# Substitutions in an antibody Fv against a Roadblock/LAMTOR2 protein

The target is a Roadblock/LAMTOR2 domain-containing protein from the Terrabacteria group.

Target sequence: MELDEILSNLIENVDGAIGAAVGGLDGLLVEQFPADARVPLSSLVAENANLIRNTVNAYKTVLNLGAVGEMIVQSDKVMSYLRPITGDFFLTLVLEPKGNLGKARLMSNEAVRQLKGTLS

Starting Fv, numbered sequentially along each chain: VH: QVQLVQSGSELKKPGASVKVSCKASEYTFTKYAMNWVKQAPGQGFEWMGWIGSFMEQRTYAQGFTGRFVFSLDTSVSTAYLQISSLKAEDTATYYCANLGQFKHSYWGQGTTVTVSS VL: DVVMTQTPPSLPVNPGEPASISCRSSQSLVDQFGHQQLHWYLQKPGQSPQLLIYKASKRASGVPDRFSGSGSGTDFTLKISWVEAEDVGVYFCSQNLDGRVTFGGGTKLEIK

All structures and outcomes here are computed predictions rather than measurements, and real binding may differ.

Round 1. With heavy-chain G100S and light-chain F33P, the design is expected to be a stronger binder than the starting Fv. The glycine only grazes target F33 and P34, whereas serine hydrogen-bonds to target D36. Proline keeps part of the phenylalanine's packing, against target L29 and E31, and neighboring light-chain Q32 gains a hydrogen bond to target S42. Either substitution could be responsible, and both carry forward into the parent, the best design so far.

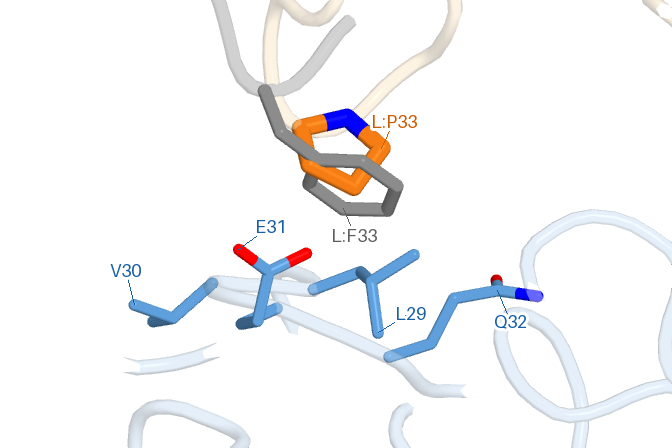
Light-chain F33P beside target L29, V30, E31 and Q32, with the old side chain gray, the new one orange and target residues blue. These views use one predicted model apiece and draw its polar contacts as dashes; the text goes by what most predictions agree on, which may be fewer bonds.

Round 2. Heavy-chain G52M is expected to make a stronger binder than the parent. Glycine has no lasting contact here, while methionine lies against target R38, a loop residue. Arginine has a stretch of hydrocarbon beneath its charged tip, and a flexible nonpolar side chain probably suits that surface. Light-chain N96 also gains packing against target D36. The substitution joins the parent.

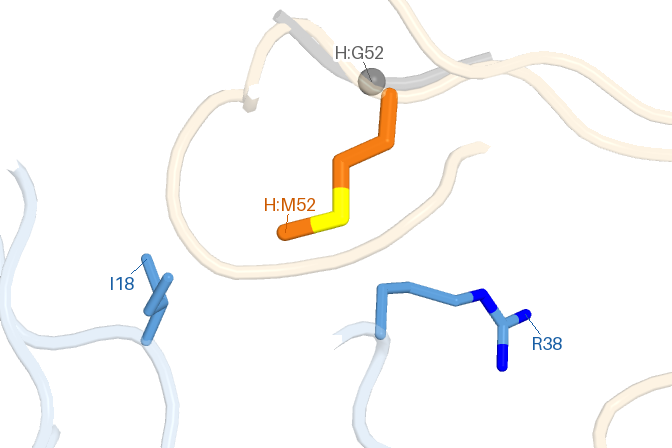
Heavy-chain G52M with target I18 and R38.

Round 3. Heavy-chain T30I and W50R come together, and the expected result is a weaker binder. Position 30 stays at the fringe of the interface. The new arginine at 50 packs against target R38, as tryptophan does, and adds a salt bridge to target D36, but it also puts a positive charge beside R38. That repulsion may outweigh the gain, though the pair leaves the cause open. The parent stays.

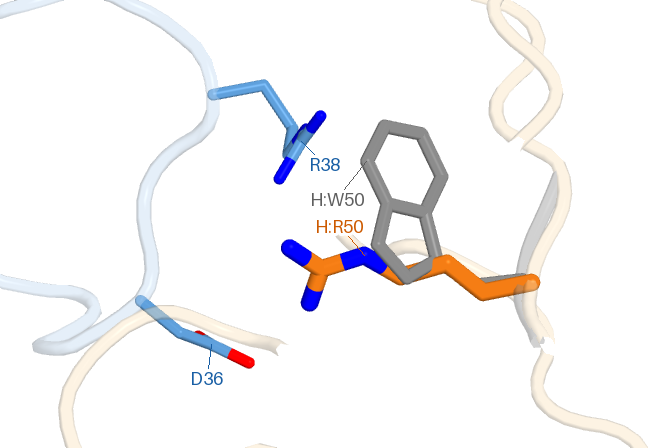
Heavy-chain W50R with target D36 and R38.

Round 4. Combining heavy-chain Q101F with light-chain P33K is expected to give a much weaker binder. The glutamine hydrogen-bonds to E12 on a target helix; phenylalanine cannot, and merely brushes target F33. The lysine covers much the same patch as proline, trading target V30 for Q32. The lost hydrogen bond is a plausible cause, as is losing proline's rigidity. Neither substitution is kept.

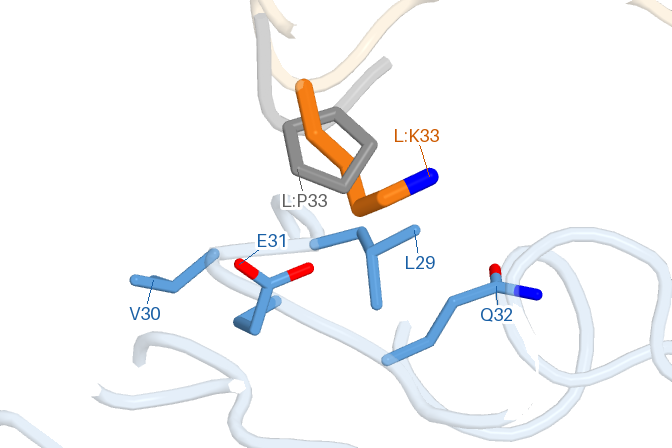
Light-chain P33K beside target L29, V30, E31 and Q32.

Round 5. On its own, heavy-chain S100L yields a design expected to be a weaker binder. Serine's hydrogen bond to target D36 disappears, and leucine finds no stable contact in return. A small polar group appears to suit this acidic loop residue better than a branched hydrocarbon does, and serine stays.

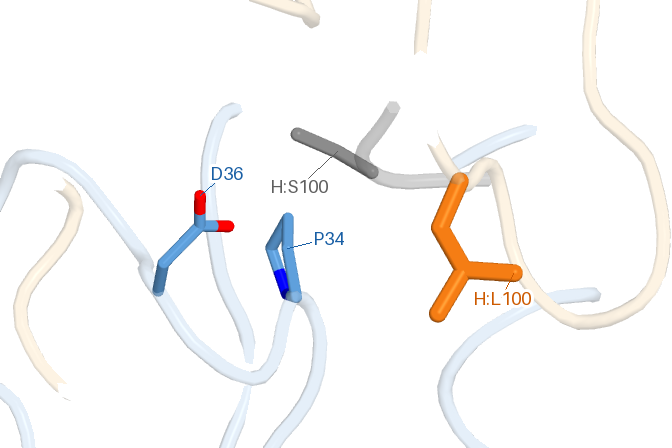
Heavy-chain S100L near target P34 and D36.

Round 6. For heavy-chain M55Q plus S100K, the expectation is a weaker binder. Glutamine rests against target K77, as methionine does. Lysine gives up serine's hydrogen bond to target D36 and forms a salt bridge with target E12 instead. The new partner may be a poor exchange for the old, although M55Q could share the blame. Both are dropped.

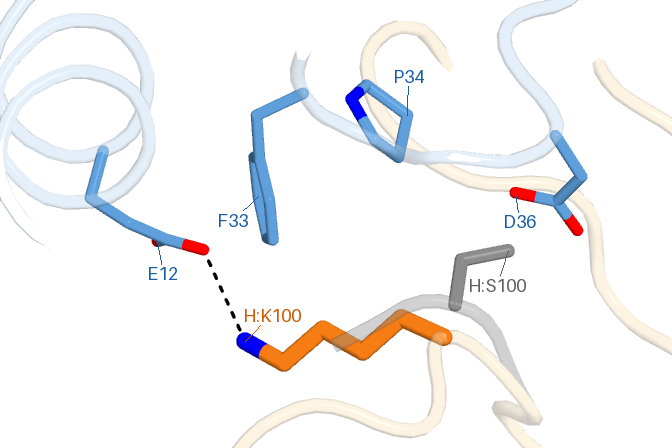
Heavy-chain S100K among target E12, F33, P34 and D36.

Round 7. The variant carrying heavy-chain M52D and M55Q is expected to be a much weaker binder. Aspartate still touches target R38 but, despite their opposite charges, forms no salt bridge. Glutamine now hardly reaches target K77, and light-chain N96 loses its packing on target D36. Replacing both methionines probably strips away useful nonpolar surface, and the parent retains them.

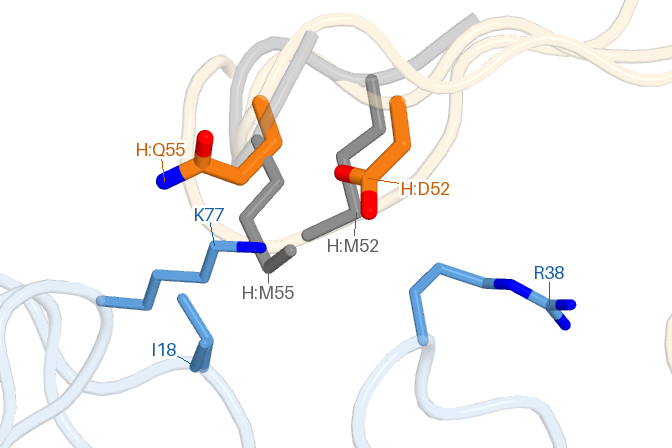
Heavy-chain M52D and M55Q with target I18, R38 and K77.

Round 8. Heavy-chain S100L, now paired with light-chain D31N, is expected to produce a much weaker binder. In the parent, the serine bonds to target D36 and the aspartate skims target A35. The variant cannot be placed reliably on the target, so there are no new contacts to interpret. Since S100L alone costs less, D31N seems to add to the damage. The pair is discarded.

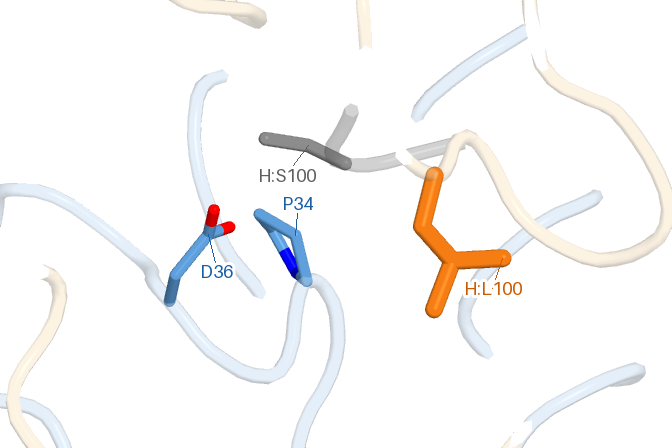
Heavy-chain S100L, overlaid on the parent's pose, with target P34 and D36.

Round 9. Light-chain Q37K is expected to leave the Fv a much weaker binder. Glutamine scarcely meets target A35, whereas lysine hydrogen-bonds to its backbone, and light-chain K55 gains a salt bridge to target E31. However, heavy-chain S100 and light-chain Q32 lose their hydrogen bonds to target D36 and S42, and light-chain P33 stops packing against target E31. The lysine apparently unsettles more than it adds, and it is not kept.

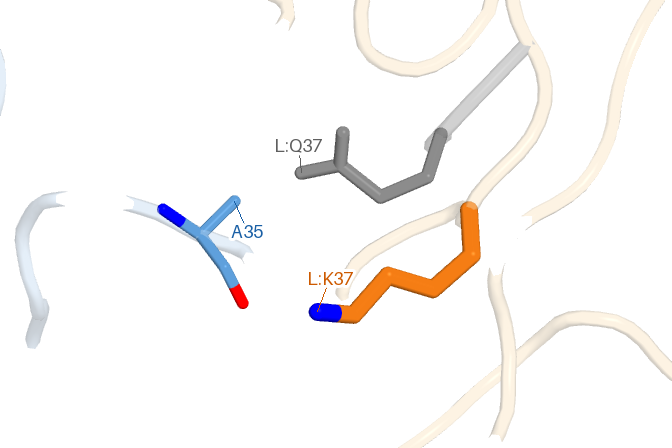
Light-chain Q37K next to target A35.

Round 10. With heavy-chain T30E and light-chain D31K, a much weaker binder is expected. Both original residues make only glancing contact, the threonine with target I18 and E96 and the aspartate with target A35. The variant has no dependable predicted placement, so contacts cannot explain the drop. Putting an acid near target E96 or reversing the light-chain charge might contribute. The parent is unchanged.

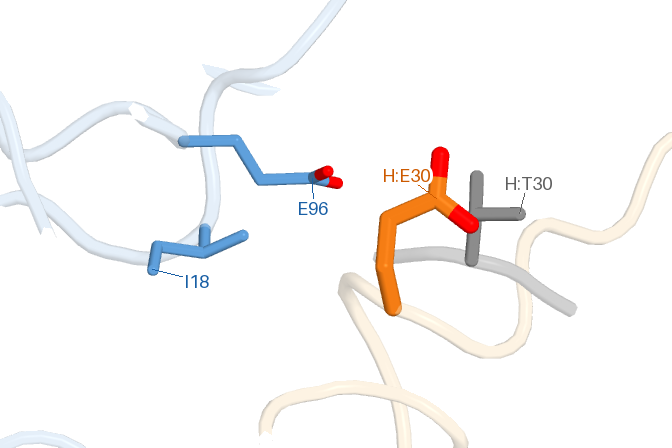
Heavy-chain T30E with target I18 and E96.

Round 11. Heavy-chain S100N together with light-chain G99M is expected to make a much weaker binder. Asparagine packs against target P34 and D36 but directs its hydrogen bond to the backbone of target A35. Methionine fills in against target D36 and R38, which glycine only grazes. Target D36 ends up without its hydrogen bonds from heavy-chain position 100 and light-chain N96, a loss that extra packing may not repay. Neither substitution carries forward.

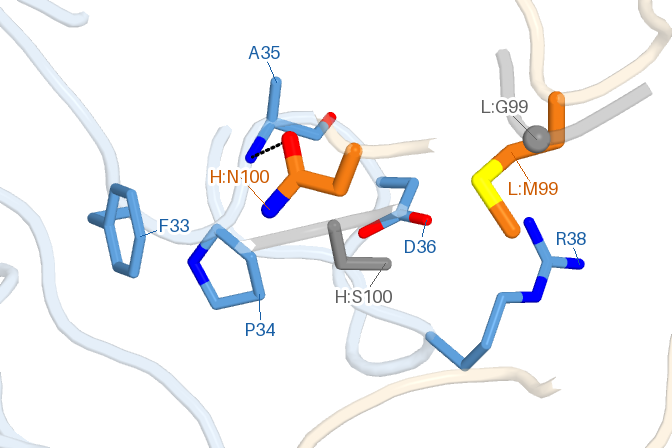
Heavy-chain S100N and light-chain G99M around target F33, P34, A35, D36 and R38.

Round 12. Heavy-chain A33S and F102L give a design expected to be a stronger binder. Alanine hardly reaches target R38, while serine both packs against it and hydrogen-bonds to it. Leucine keeps phenylalanine's contacts with target D4, E5, S8 and F33. The new hydrogen bond is the most visible difference, but leucine may also fit better, and the effects are not separated. Both enter the parent.

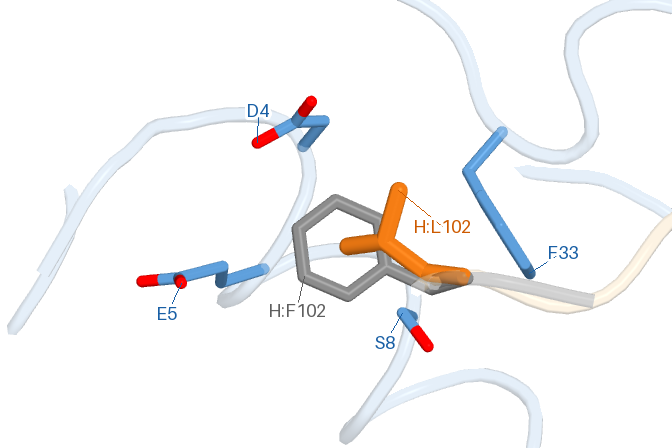
Heavy-chain F102L against target D4, E5, S8 and F33.

Round 13. After heavy-chain Y32E, the design is expected to be a much weaker binder. Tyrosine nestles against target I11, E12, F33 and P34 and hydrogen-bonds to E12. Glutamate loses all of this and sets a negative charge beside that same acid. Neighboring heavy-chain K31 also loses part of its hold. Lost packing and repulsion likely act together, and tyrosine remains.

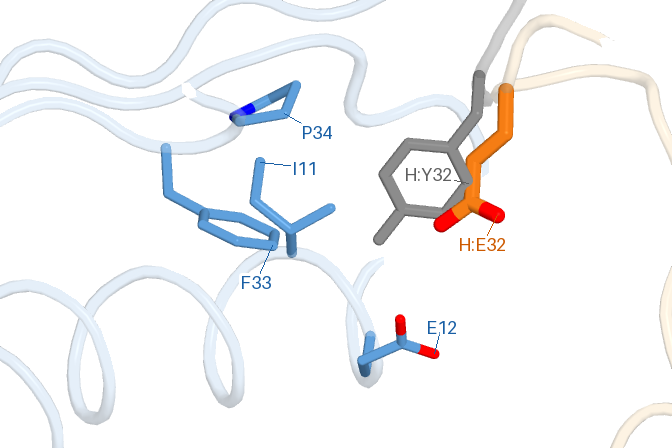
Heavy-chain Y32E among target I11, E12, F33 and P34.

Round 14. The heavy-chain L102N variant is expected to be a weaker binder. Asparagine gains a hydrogen bond to target D4 and still touches target F33, but gives up leucine's packing along the target helix at D4, E5 and S8. Although those residues are polar, covering them with a nonpolar side chain seems worth more than the added bond. The parent keeps leucine.

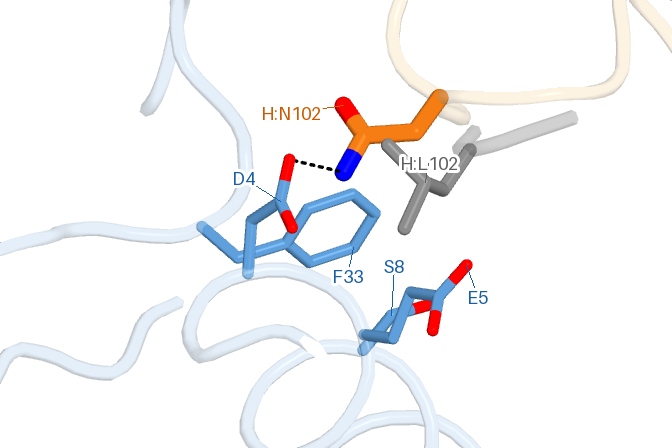
Heavy-chain L102N with target D4, E5, S8 and F33.

Round 15. Heavy-chain K31W is expected to result in a much weaker binder. Lysine hydrogen-bonds to the target backbone at I11, V14 and A17, where a helix gives way to a loop. Tryptophan instead packs against target I11, I18, F33 and P34, while heavy-chain Y32 loses its contacts with target E12 and F33. Backbone carbonyls at a helix end are natural partners for an ammonium group, and the bulky ring probably crowds its neighbor as well. Lysine stays.

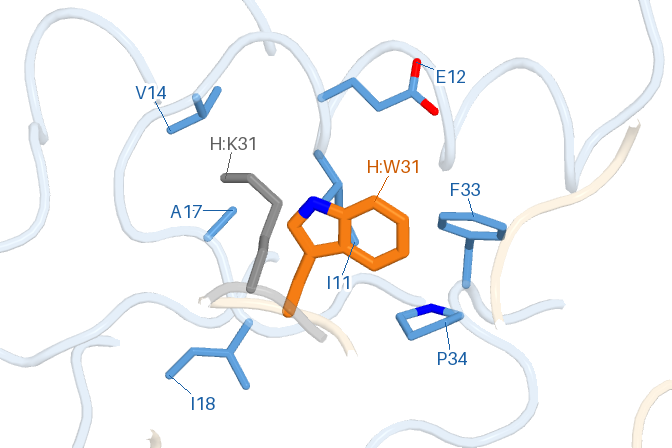
Heavy-chain K31W with target I11, E12, V14, A17, I18, F33 and P34.

Round 16. Pairing heavy-chain T30Y with S33E is expected to give a weaker binder. Unlike the peripheral threonine, tyrosine packs against target G16 and I18 and bonds to the G16 backbone. Glutamate replaces serine's hydrogen bond to target R38 with a salt bridge, but sits close to the negative charge of target D36. That repulsion may be the cost, as may the lost bond between heavy-chain K31 and target A17. Both substitutions are set aside.

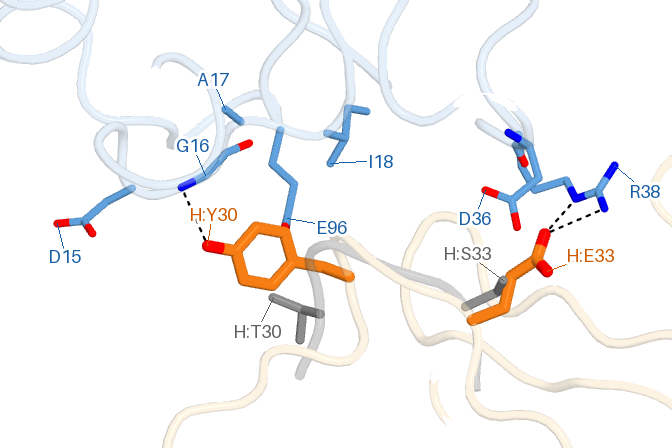
Heavy-chain T30Y and S33E with target D15, G16, A17, I18, D36, R38 and E96.

Round 17. With heavy-chain Y27N and light-chain K58V, the design is expected to be a comparable binder to the parent. Neither residue at heavy-chain 27 holds a contact with the target. Valine loses lysine's salt bridges to target E2 and D4, which suggests that they contribute little, unless Y27N offsets the loss. The parent stands.

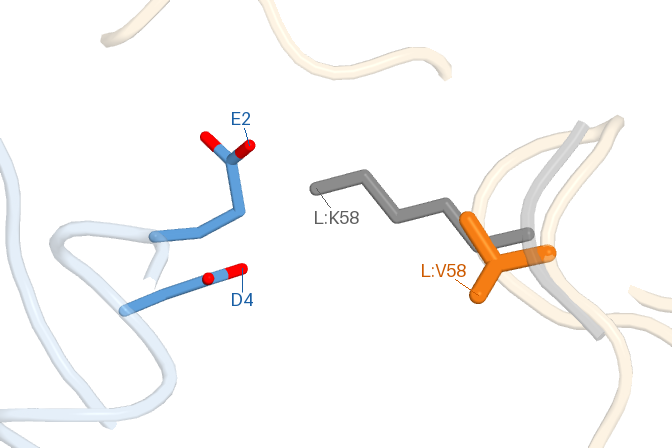
Light-chain K58V near target E2 and D4.

The best design is the one from round 12, carrying heavy-chain A33S, G52M, G100S and F102L and light-chain F33P. It is expected to be a much stronger binder than the starting Fv, and its interface is predicted with confidence.

Final Fv: VH: QVQLVQSGSELKKPGASVKVSCKASEYTFTKYSMNWVKQAPGQGFEWMGWIMSFMEQRTYAQGFTGRFVFSLDTSVSTAYLQISSLKAEDTATYYCANLSQLKHSYWGQGTTVTVSS VL: DVVMTQTPPSLPVNPGEPASISCRSSQSLVDQPGHQQLHWYLQKPGQSPQLLIYKASKRASGVPDRFSGSGSGTDFTLKISWVEAEDVGVYFCSQNLDGRVTFGGGTKLEIK

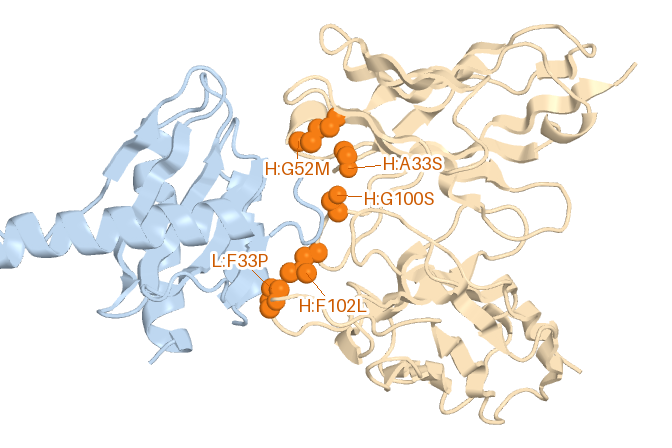
The final complex, with the target pale blue, the binder pale orange and side chains that differ from the start as orange spheres.

Around target I11 to A17, the predictions favor lysine at heavy-chain 31 to bond with the backbone, and tyrosine at heavy-chain 32 to combine packing with a hydrogen bond to target E12. Heavy-chain Q101 bonds to that same acid. Earlier on the target helix, D4, E5 and S8 appear to prefer a nonpolar partner such as leucine at heavy-chain 102.

At the target loop holding D36 and R38, the favored designs use uncharged side chains: serines at heavy-chain 100 and 33 for hydrogen bonds, supported by light-chain N96, and heavy-chain W50 and M52 for packing. Light-chain P33 and H35 cover the region around target E31, while the salt bridges of light-chain K58 look dispensable.

The predictions argue against enlarging heavy-chain S100 and against adding charges near target D36 and R38, where attracting one can mean repelling the other. They also suggest caution with light-chain D31, though it changes only in pairs. Above all, they favor adding contacts while preserving existing hydrogen bonds and the packing at heavy-chain 32 and 102.